# Fitting an antibody to a helical face of a Photorhabdus barrel protein

A surface that mixes acidic, basic and nonpolar side chains poses a chemical problem: a binder must cover the greasy parts while compensating the charged groups it pulls away from water. Here that surface belonged to a stress-response A/B barrel domain-containing protein from Photorhabdus, and the binder was an antibody Fv. All structures and outcomes were model predictions, so experiments might show otherwise.

Target sequence: MIRHILLLKFTPEIKEQQLMTIRDTAISMQYRINGISSVEWGGNVSSENKNKGFTHAITMTFDDHNAISSYLSHPVHDELKDLLIDSVDDIIVFDYEV

Starting design: VH: QVQLQESGPGLVKPSETLSLTCTVSGFSVTSGEMHWVRQAPGKGLEWLGVILHDGSTYYNTPFTSRLTISVDTSKNQFSLKLSSVTAADTAVYYCARLVLLYFDHWGQGTLVTVSS VL: EIVLTQSPDFQSVTPKEKVTITCRASQSVLSFLHWYQQKPDQSPKLLIKHISELASGIPSRFSGSGSGTDFTLTINSLEAEDAATYYCQQALLLPVTFGQGTKLEIK

This is the structural model for those sequences.
């Protein structure tokens, strides 16, 4: 299994409606894309002040590398990218085997 | 200028196969979810099924034994075949594109009448 | 399967009145509840996406609200051209489902 983690640094101008649309679009992927076993969304709850301006995470669990390749070419992935393009200042992507 | 257009015979005999084609322009048929929806005269909207970008399909439960949805990427088209039709299959048939889980574009619809 | 139940099935209304149509989902659809308008002999037309977001070209007299399982379409001063059938829709889970429709008729 492959864990795909996105850490998101949003622009200061982001609105609650934009956050909700991004969250729900990400969550919907587990119901709509083959090979995704789970999608999680969360805001930072660490009190250590080490999040470096990244306030939210999307964590996806994929069955294998073929599932990631399918996701990257899926139209929903392009839709998520379009939602994020005007909303984020930075993204960290980190993948590891589980 | 995204456009979807249904085409096919307007009259089909009972027990035969209803066959429709949706021609897509302004986007690739592989760049989204391609759906079929129908509406019997005076009735509500009934979802039939979808073909996904990877060619996989999902059919609404009442149609699983009779429905085939396919894609022809070279013609930028997708198609519906419904076998063993009866008068209950008389409806306006729509093709539609789903984006962010809503239908952003619909074809104009084509009436198919099942009659002997 | 997520069942969408609209209320009312039919409403006869006077121009300039406020109209409220409800849609109840049998389970949460998150924010993925959408509204369509269909006039006689026409294709459905997207009115509202994601609960409350007006589609392009839709007049501001239309609004949507709700969350999770309970949703409302509001027309805040009905015009004669709003006589149509209205449908809610979800596609969070397959099969895609529509409400049974609400027909608005002008007196």
């Amino acid at each position: 299994m492959i864990r795909h983690i996105l850490l998101l640094k949003f622009t200061p101008e982001i609105k609650e409606q934009q956050l909700m649309t991004i969250r729900d679009t990400a969550i919907s992927m587990q119901y709509r894309i083959n090979g995704i076993s789970s999608v999680e969304w969360g805001g930072n709850v660490s009190s250590e002040n080490k999040n470096k301006g990244f306030t939210h995470a999307i964590t996806m669990t994929f069955d294998d590398h073929n599932a990631i390749s399918s996701y990257l070419s899926h139209p929903v992935h392009d839709e998520l990218k379009d939602l994020l393009i005007d909303s984020v200042d930075d993204i960290i992507v980190f993948d590891y085997e589980v | 200028q995204v456009q979807l257009q249904e085409s096919g015979p307007g009259l089909v005999k009972p027990s035969e196969t209803l066959s429709l084609t949706c021609t897509v322009s302004g986007f690739s048929v592989t760049s989204g979810e391609m759906h079929w929806v129908r509406q019997a005269p005076g009735k509500g909207l009934e979802w039939l099924g979808v073909i996904l970008h990877d060619g996989s399909t999902y059919y609404n439960t009442p149609f699983t034994s009779r429905l085939t949805i396919s894609v022809d990427t070279s013609k930028n088209q997708f198609s519906l075949k419904l076998s063993s039709v009866t008068a209950a299959d008389t409806a306006v048939y729509y093709c539609a594109r789903l984006v962010l889980l809503y239908f952003d574009h619909w074809g104009q619809g084509t009436l198919v009448t099942v009659s002997s | 399967e997520i069942v969408l139940t609209q209320s009312p099935d039919f409403q006869s209304v006077t121009p300039k009145e406020k109209v409220t149509i409800t849609c109840r989902a049998s389970q949460s659809v998150l924010s993925f509840l959408h509204w369509y308008q269909q006039k006689p002999d026409q294709s459905p037309k997207l009115l509202i996406k994601h609960i409350s977001e007006l589609a392009s070209g839709i007049p501001s007299r239309f609004s949507g609200s709700g969350s999770g399982t309970d949703f409302t379409l509001t027309i805040n001063s009905l015009e004669a051209e709003d006589a149509a059938t209205y449908y809610c829709q979800q596609a969070l889970l397959l099969p895609v489902t529509f409400g049974q429709g609400t027909k608005l008729e002008i007196k």

The prefixes H: and L: mark the binder's heavy and light chains, and unprefixed residues are the target's. Numbering runs sequentially along each chain. Each mutant was made from, and compared with, the working design, meaning the best so far.

## 1. Positions H:32 and H:98

The first mutant combined G to M at position H:32 with L to Y at position H:98. The old residues, in CDR-H1 and CDR-H3, only grazed P75 and R32, respectively. In the modelled complex, the mutant bound far less favorably than the starting design. It could not be placed reliably. Either larger side chain may have crowded the interface.

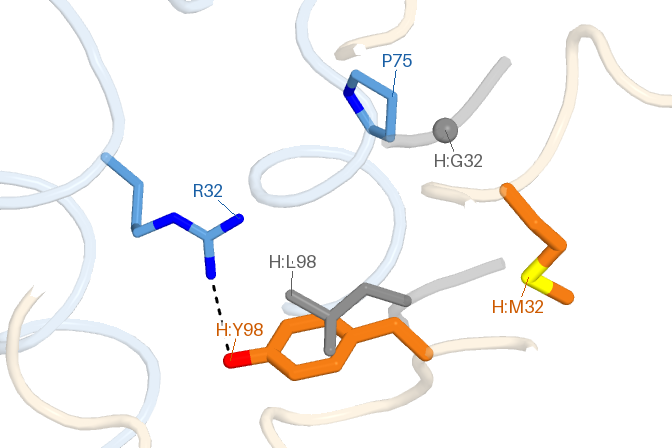
G to M at H:32 and L to Y at H:98 near R32 and P75, with old side chains gray, new ones orange and target residues blue. Only one of the repeated predictions is pictured each time, with dashes for its possible hydrogen bonds; the text goes by what most predictions agree on, which may be fewer bonds.

## 2. Position L:91

A to Q at position L:91 altered a CDR-L3 residue whose backbone hydrogen-bonded to R32. Predicted affinity fell steeply. No dependable binding geometry emerged, suggesting that glutamine was too long for the space beside the arginine.

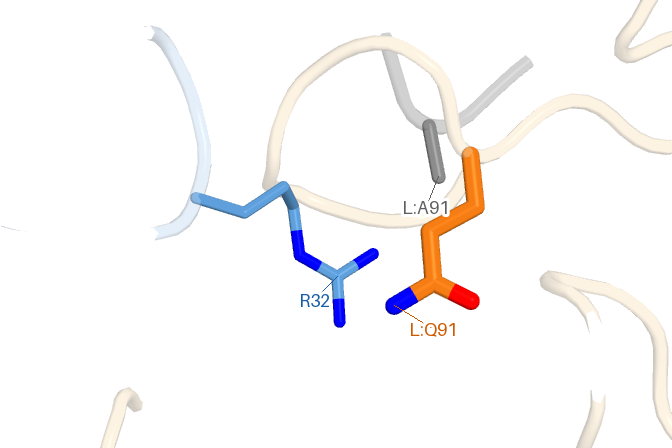
A to Q at L:91, beside R32.

## 3. Positions H:53 and H:99

H to Y at position H:53 came with V to A at position H:99. The CDR-H2 histidine had rested against H74 and P75, and the CDR-H3 valine against E79. The pair left the binder neither more nor less potent in the predictions and was not kept. Tyrosine retained only H74, and alanine scarcely reached E79, so some packing here appeared dispensable.

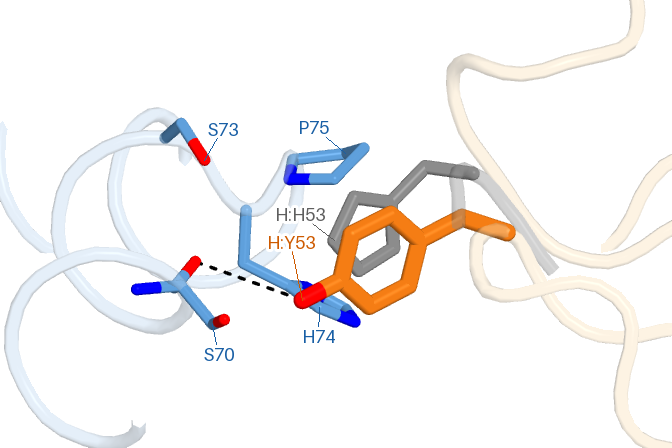
H to Y at H:53, with S70, S73, H74 and P75.

## 4. Positions L:54 and L:91

L to S at position L:54, a CDR-L2 site without lasting target contact, accompanied A to S at position L:91, whose backbone held R32. The model suggested about equal binding potency, and the working design stayed unchanged. L:S54 remained out of contact and L:S91 preserved the backbone bond, probably because serine was small enough to fit.

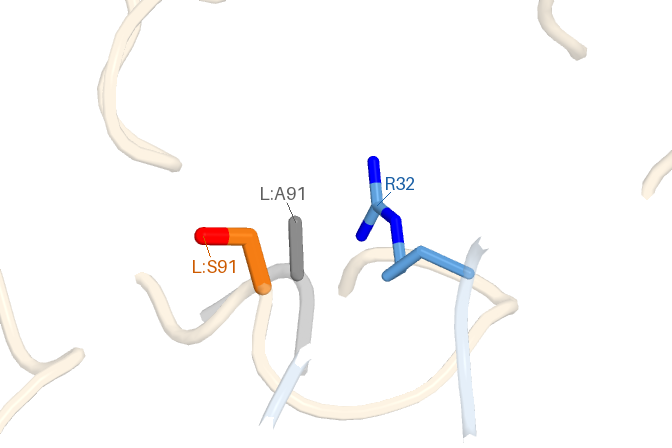
A to S at L:91, beside R32.

## 5. Position H:32

G to R at position H:32 replaced the glycine that brushed P75. The predicted interface was more stable, and this mutant became the working design. H:R32 formed a salt bridge with E79. Elsewhere, L:S31 gained contact with M20 and L:F32 with T25, which H:L100 released. Arginine's long reach and positive charge likely supplied a partner for the carboxylate that glycine or methionine could not.

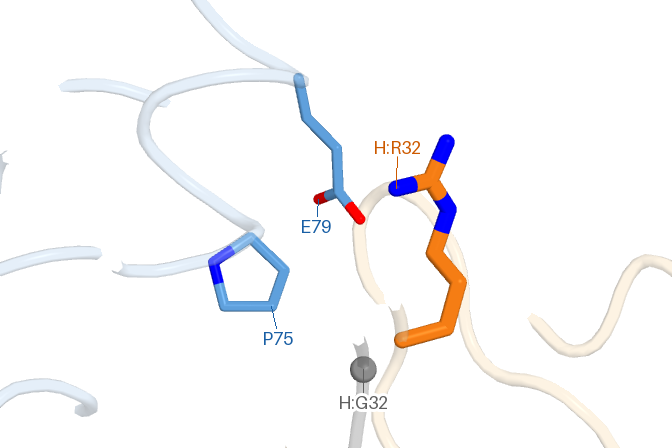
G to R at H:32, with P75 and E79.

## 6. Position L:94

L to Y at position L:94 changed a CDR-L3 leucine lying against R32. In the computed complex, the mutant bound about as favorably as the working design, which kept its leucine. Tyrosine maintained the packing and added a hydrogen bond to R32, perhaps only repaying the cost of displacing water.

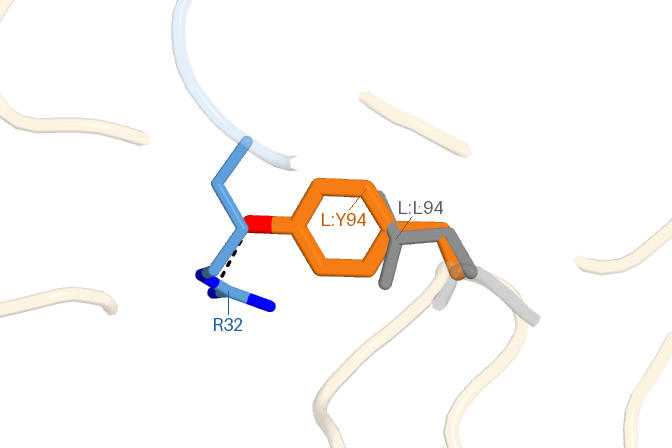
L to Y at L:94, beside R32.

## 7. Positions H:33 and H:101

E to R at position H:33 was paired with L to F at position H:101. Both old residues had engaged R32, the glutamate through a salt bridge and the leucine through packing. Computed affinity dropped sharply, and the complex had no trustworthy arrangement. Facing R32 with another positive charge was a likely cause, although phenylalanine's effect was not separated.

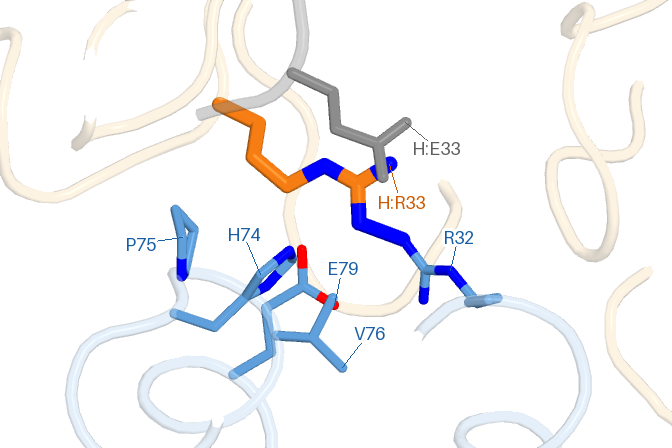
E to R at H:33, with R32, H74, P75, V76 and E79.

## 8. Positions H:101 and L:92

This mutant carried L to I at position H:101, which contacted R32, and L to V at position L:92, which covered S28 and Y31. The mutations made the binder less potent at binding in the model. H:I101 still met R32, but L:V92 reached only Y31. Contacts from H:V99 to E79 and L:L94 to R32 also disappeared. The thinner packing apparently outweighed a new hydrogen bond between L:E53 and Q17.

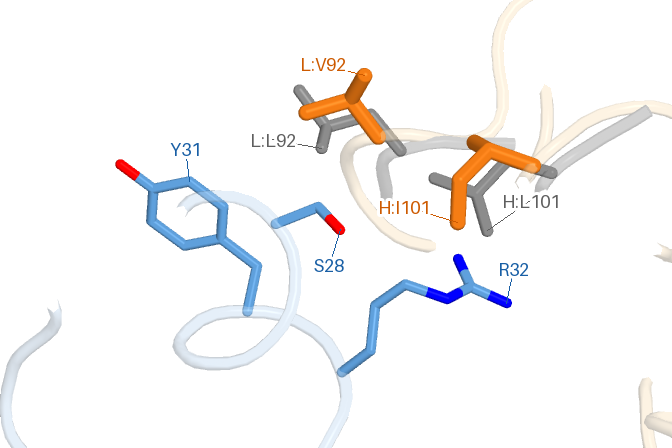
L to I at H:101 and L to V at L:92, with S28, Y31 and R32.

## 9. Positions H:99 and L:30

V to E at position H:99 was combined with L to F at position L:30. The valine had touched E79, and the CDR-L1 leucine D24 and I27. The predictions pointed to a far less potent binder. H:E99 sat close to the like-charged E79, while L:F30 lay against Y31 instead of the leucine's partners. L:S31 lost M20 and its backbone bond to D24, and H:L100 lost L83. Both repulsion and a disturbed CDR-L1 could have contributed.

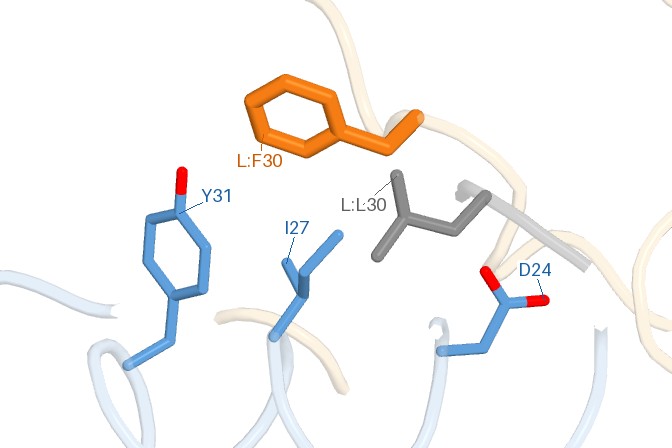
L to F at L:30, with D24, I27 and Y31.

## 10. Positions H:32 and L:91

R to Y at position H:32 replaced the salt-bridge partner of E79, and A to D at position L:91 changed the residue whose backbone bonded to R32. The interface was predicted to be much less stable, with no well-defined structure. Tyrosine could not supply the charge pair, and aspartate may have fitted poorly where only alanine and serine had been tolerated.

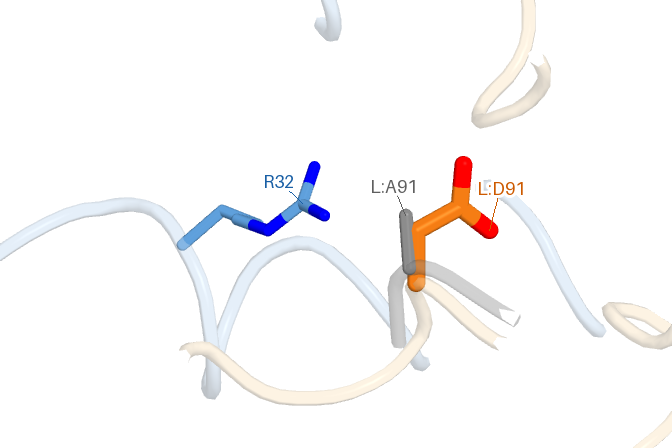
A to D at L:91, beside R32.

## 11. Positions H:33 and L:31

E to N at position H:33 came with S to H at position L:31. The glutamate had paired with R32, while the serine touched M20 and hydrogen-bonded to D24 through both backbone and side chain. Modelled with the target, the mutant bound far less favorably than the working design. Its placement was uncertain, and either the lost charge or crowding near D24 might have been responsible.

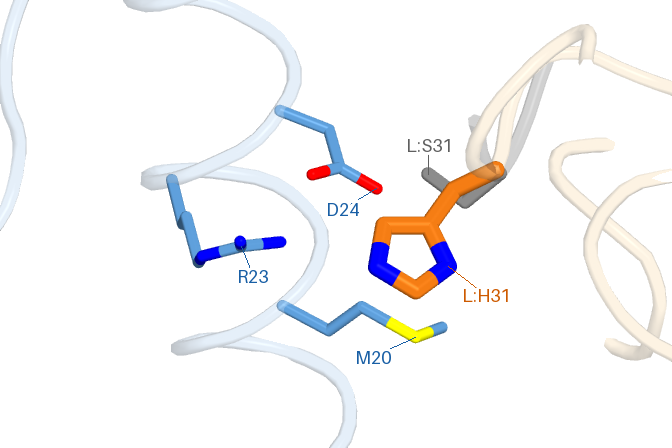
S to H at L:31, with the mutant laid onto the earlier design's pose near M20, R23 and D24.

## 12. Positions H:52 and L:32

L to D at position H:52 accompanied F to H at position L:32. The CDR-H2 leucine had no persistent target contact, whereas the CDR-L1 phenylalanine lay across D24, T25 and S28. Predicted affinity increased, and both mutations entered the working design.

L:H32 stayed against D24 and hydrogen-bonded to its backbone, while H:D52 only skimmed H74. New packing joined L:S31 to D24 and L:H50 to T21, though H:L101 left R32. A ring able to hydrogen-bond plausibly suited this polar stretch of helix, but this mutant alone could not apportion the credit.

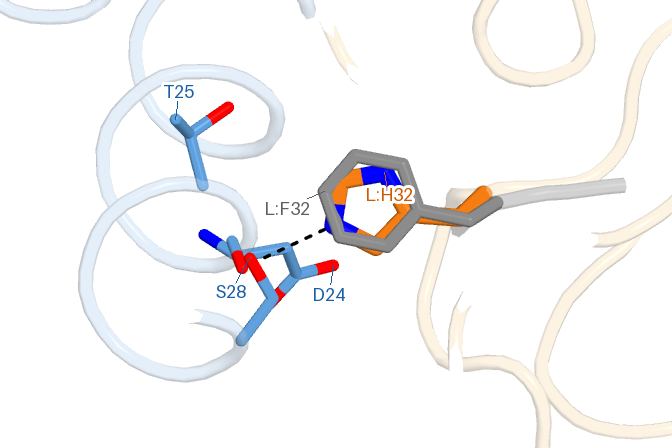
F to H at L:32, with D24, T25 and S28.

## 13. Position L:31

S to Y at position L:31 replaced the serine that nestled against M20 and D24 and hydrogen-bonded to the latter. The mutation rendered the binder far less potent in the predictions. No reliable complex was found, which suggested that a bulky ring could not stand in for a small hydroxyl so near the helix.

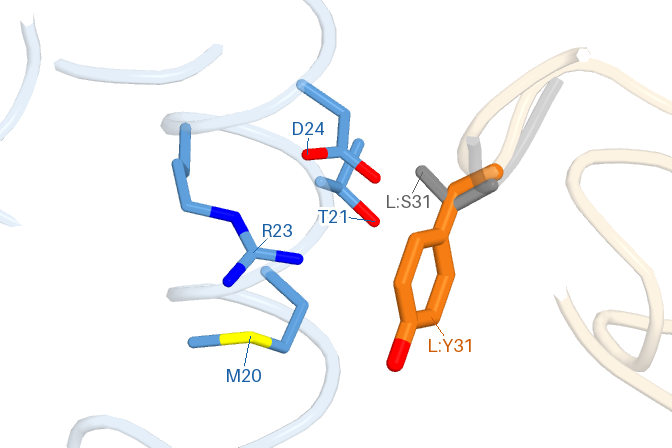
S to Y at L:31, with M20, T21, R23 and D24.

## 14. Position L:32

H to F at position L:32 reverted the histidine bonded to the D24 backbone, leaving H:D52 in place. The model indicated a less potent binder than the working design. Phenylalanine again covered D24, T25 and S28 but lacked the hydrogen bond, and L:S31 lost its packing against D24. This isolated a benefit of histidine, probably from its polar ring.

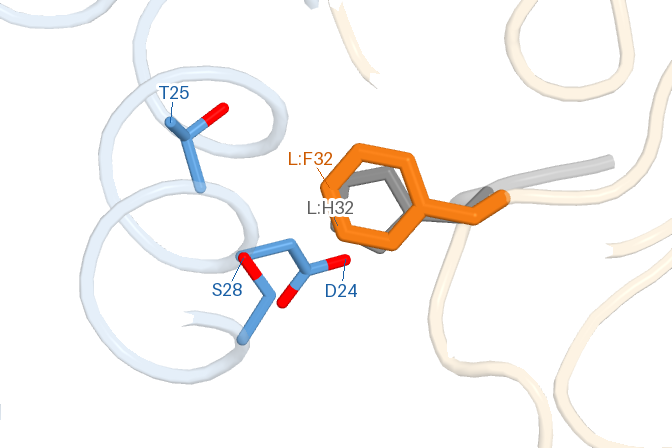
H to F at L:32, with D24, T25 and S28.

## 15. Positions H:58 and L:92

Y to V at position H:58, a CDR-H2 site with no sustained target contact, was joined by L to I at position L:92, which met S28 and Y31. The computed interface was more stable, and both mutations were kept. H:V58 stayed off the target, L:I92 retained both partners, and L:H32 gained a hydrogen bond to S28. A small repositioning may have allowed that bond, but neither mutation was tested alone.

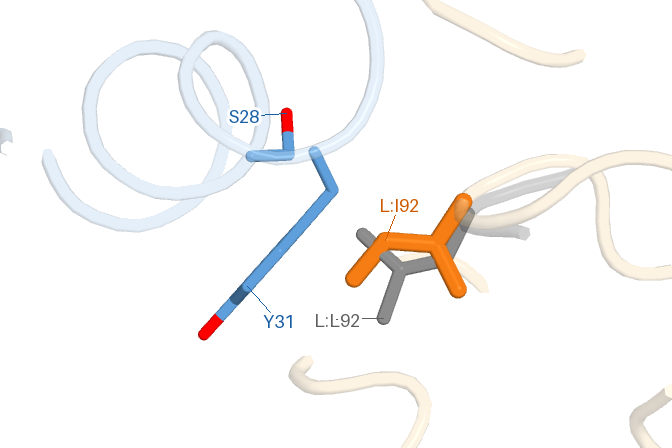
L to I at L:92, with S28 and Y31.

## The resulting design

Mutant 15 was the best overall, with far better predicted binding than the start. It carried G to R at H:32, L to D at H:52, Y to V at H:58, F to H at L:32 and L to I at L:92, and its interface was modelled with confidence.

Final design: VH: QVQLQESGPGLVKPSETLSLTCTVSGFSVTSREMHWVRQAPGKGLEWLGVIDHDGSTVYNTPFTSRLTISVDTSKNQFSLKLSSVTAADTAVYYCARLVLLYFDHWGQGTLVTVSS VL: EIVLTQSPDFQSVTPKEKVTITCRASQSVLSHLHWYQQKPDQSPKLLIKHISELASGIPSRFSGSGSGTDFTLTINSLEAEDAATYYCQQAILLPVTFGQGTKLEIK

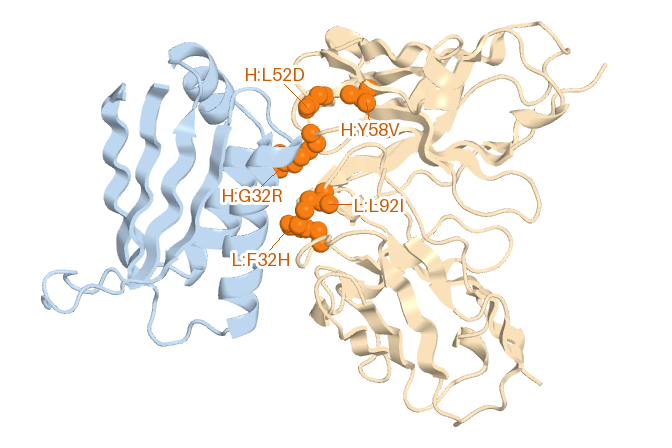
The whole final complex, with the target pale blue, the binder pale orange and side chains that differ from the start as orange spheres.

## What this target wanted

The predictions favored opposite charges at two anchors: arginine at H:32 for E79, and glutamate at H:33 for R32, although the glutamate was only ever changed alongside another residue. Along D24 and S28 they favored compact hydrogen-bonding groups, namely serine at L:31 and histidine at L:32. Position L:91 suited a small residue, alanine or serine, with its backbone bonded to R32.

Around these polar contacts, the favored design placed aliphatic side chains: L:L30 against D24 and I27, L:I92 and L:L93 against Y31, and H:L100 against L83 and E79, with a backbone bond to the latter. Positions H:53 and L:94 accepted tyrosine without evident gain.

The predictions argued most directly against bulk at L:31 or L:91 and against phenylalanine at L:32. Paired mutations also cautioned against shortening L:92, removing either anchoring charge, or placing a like charge next to R32 or E79.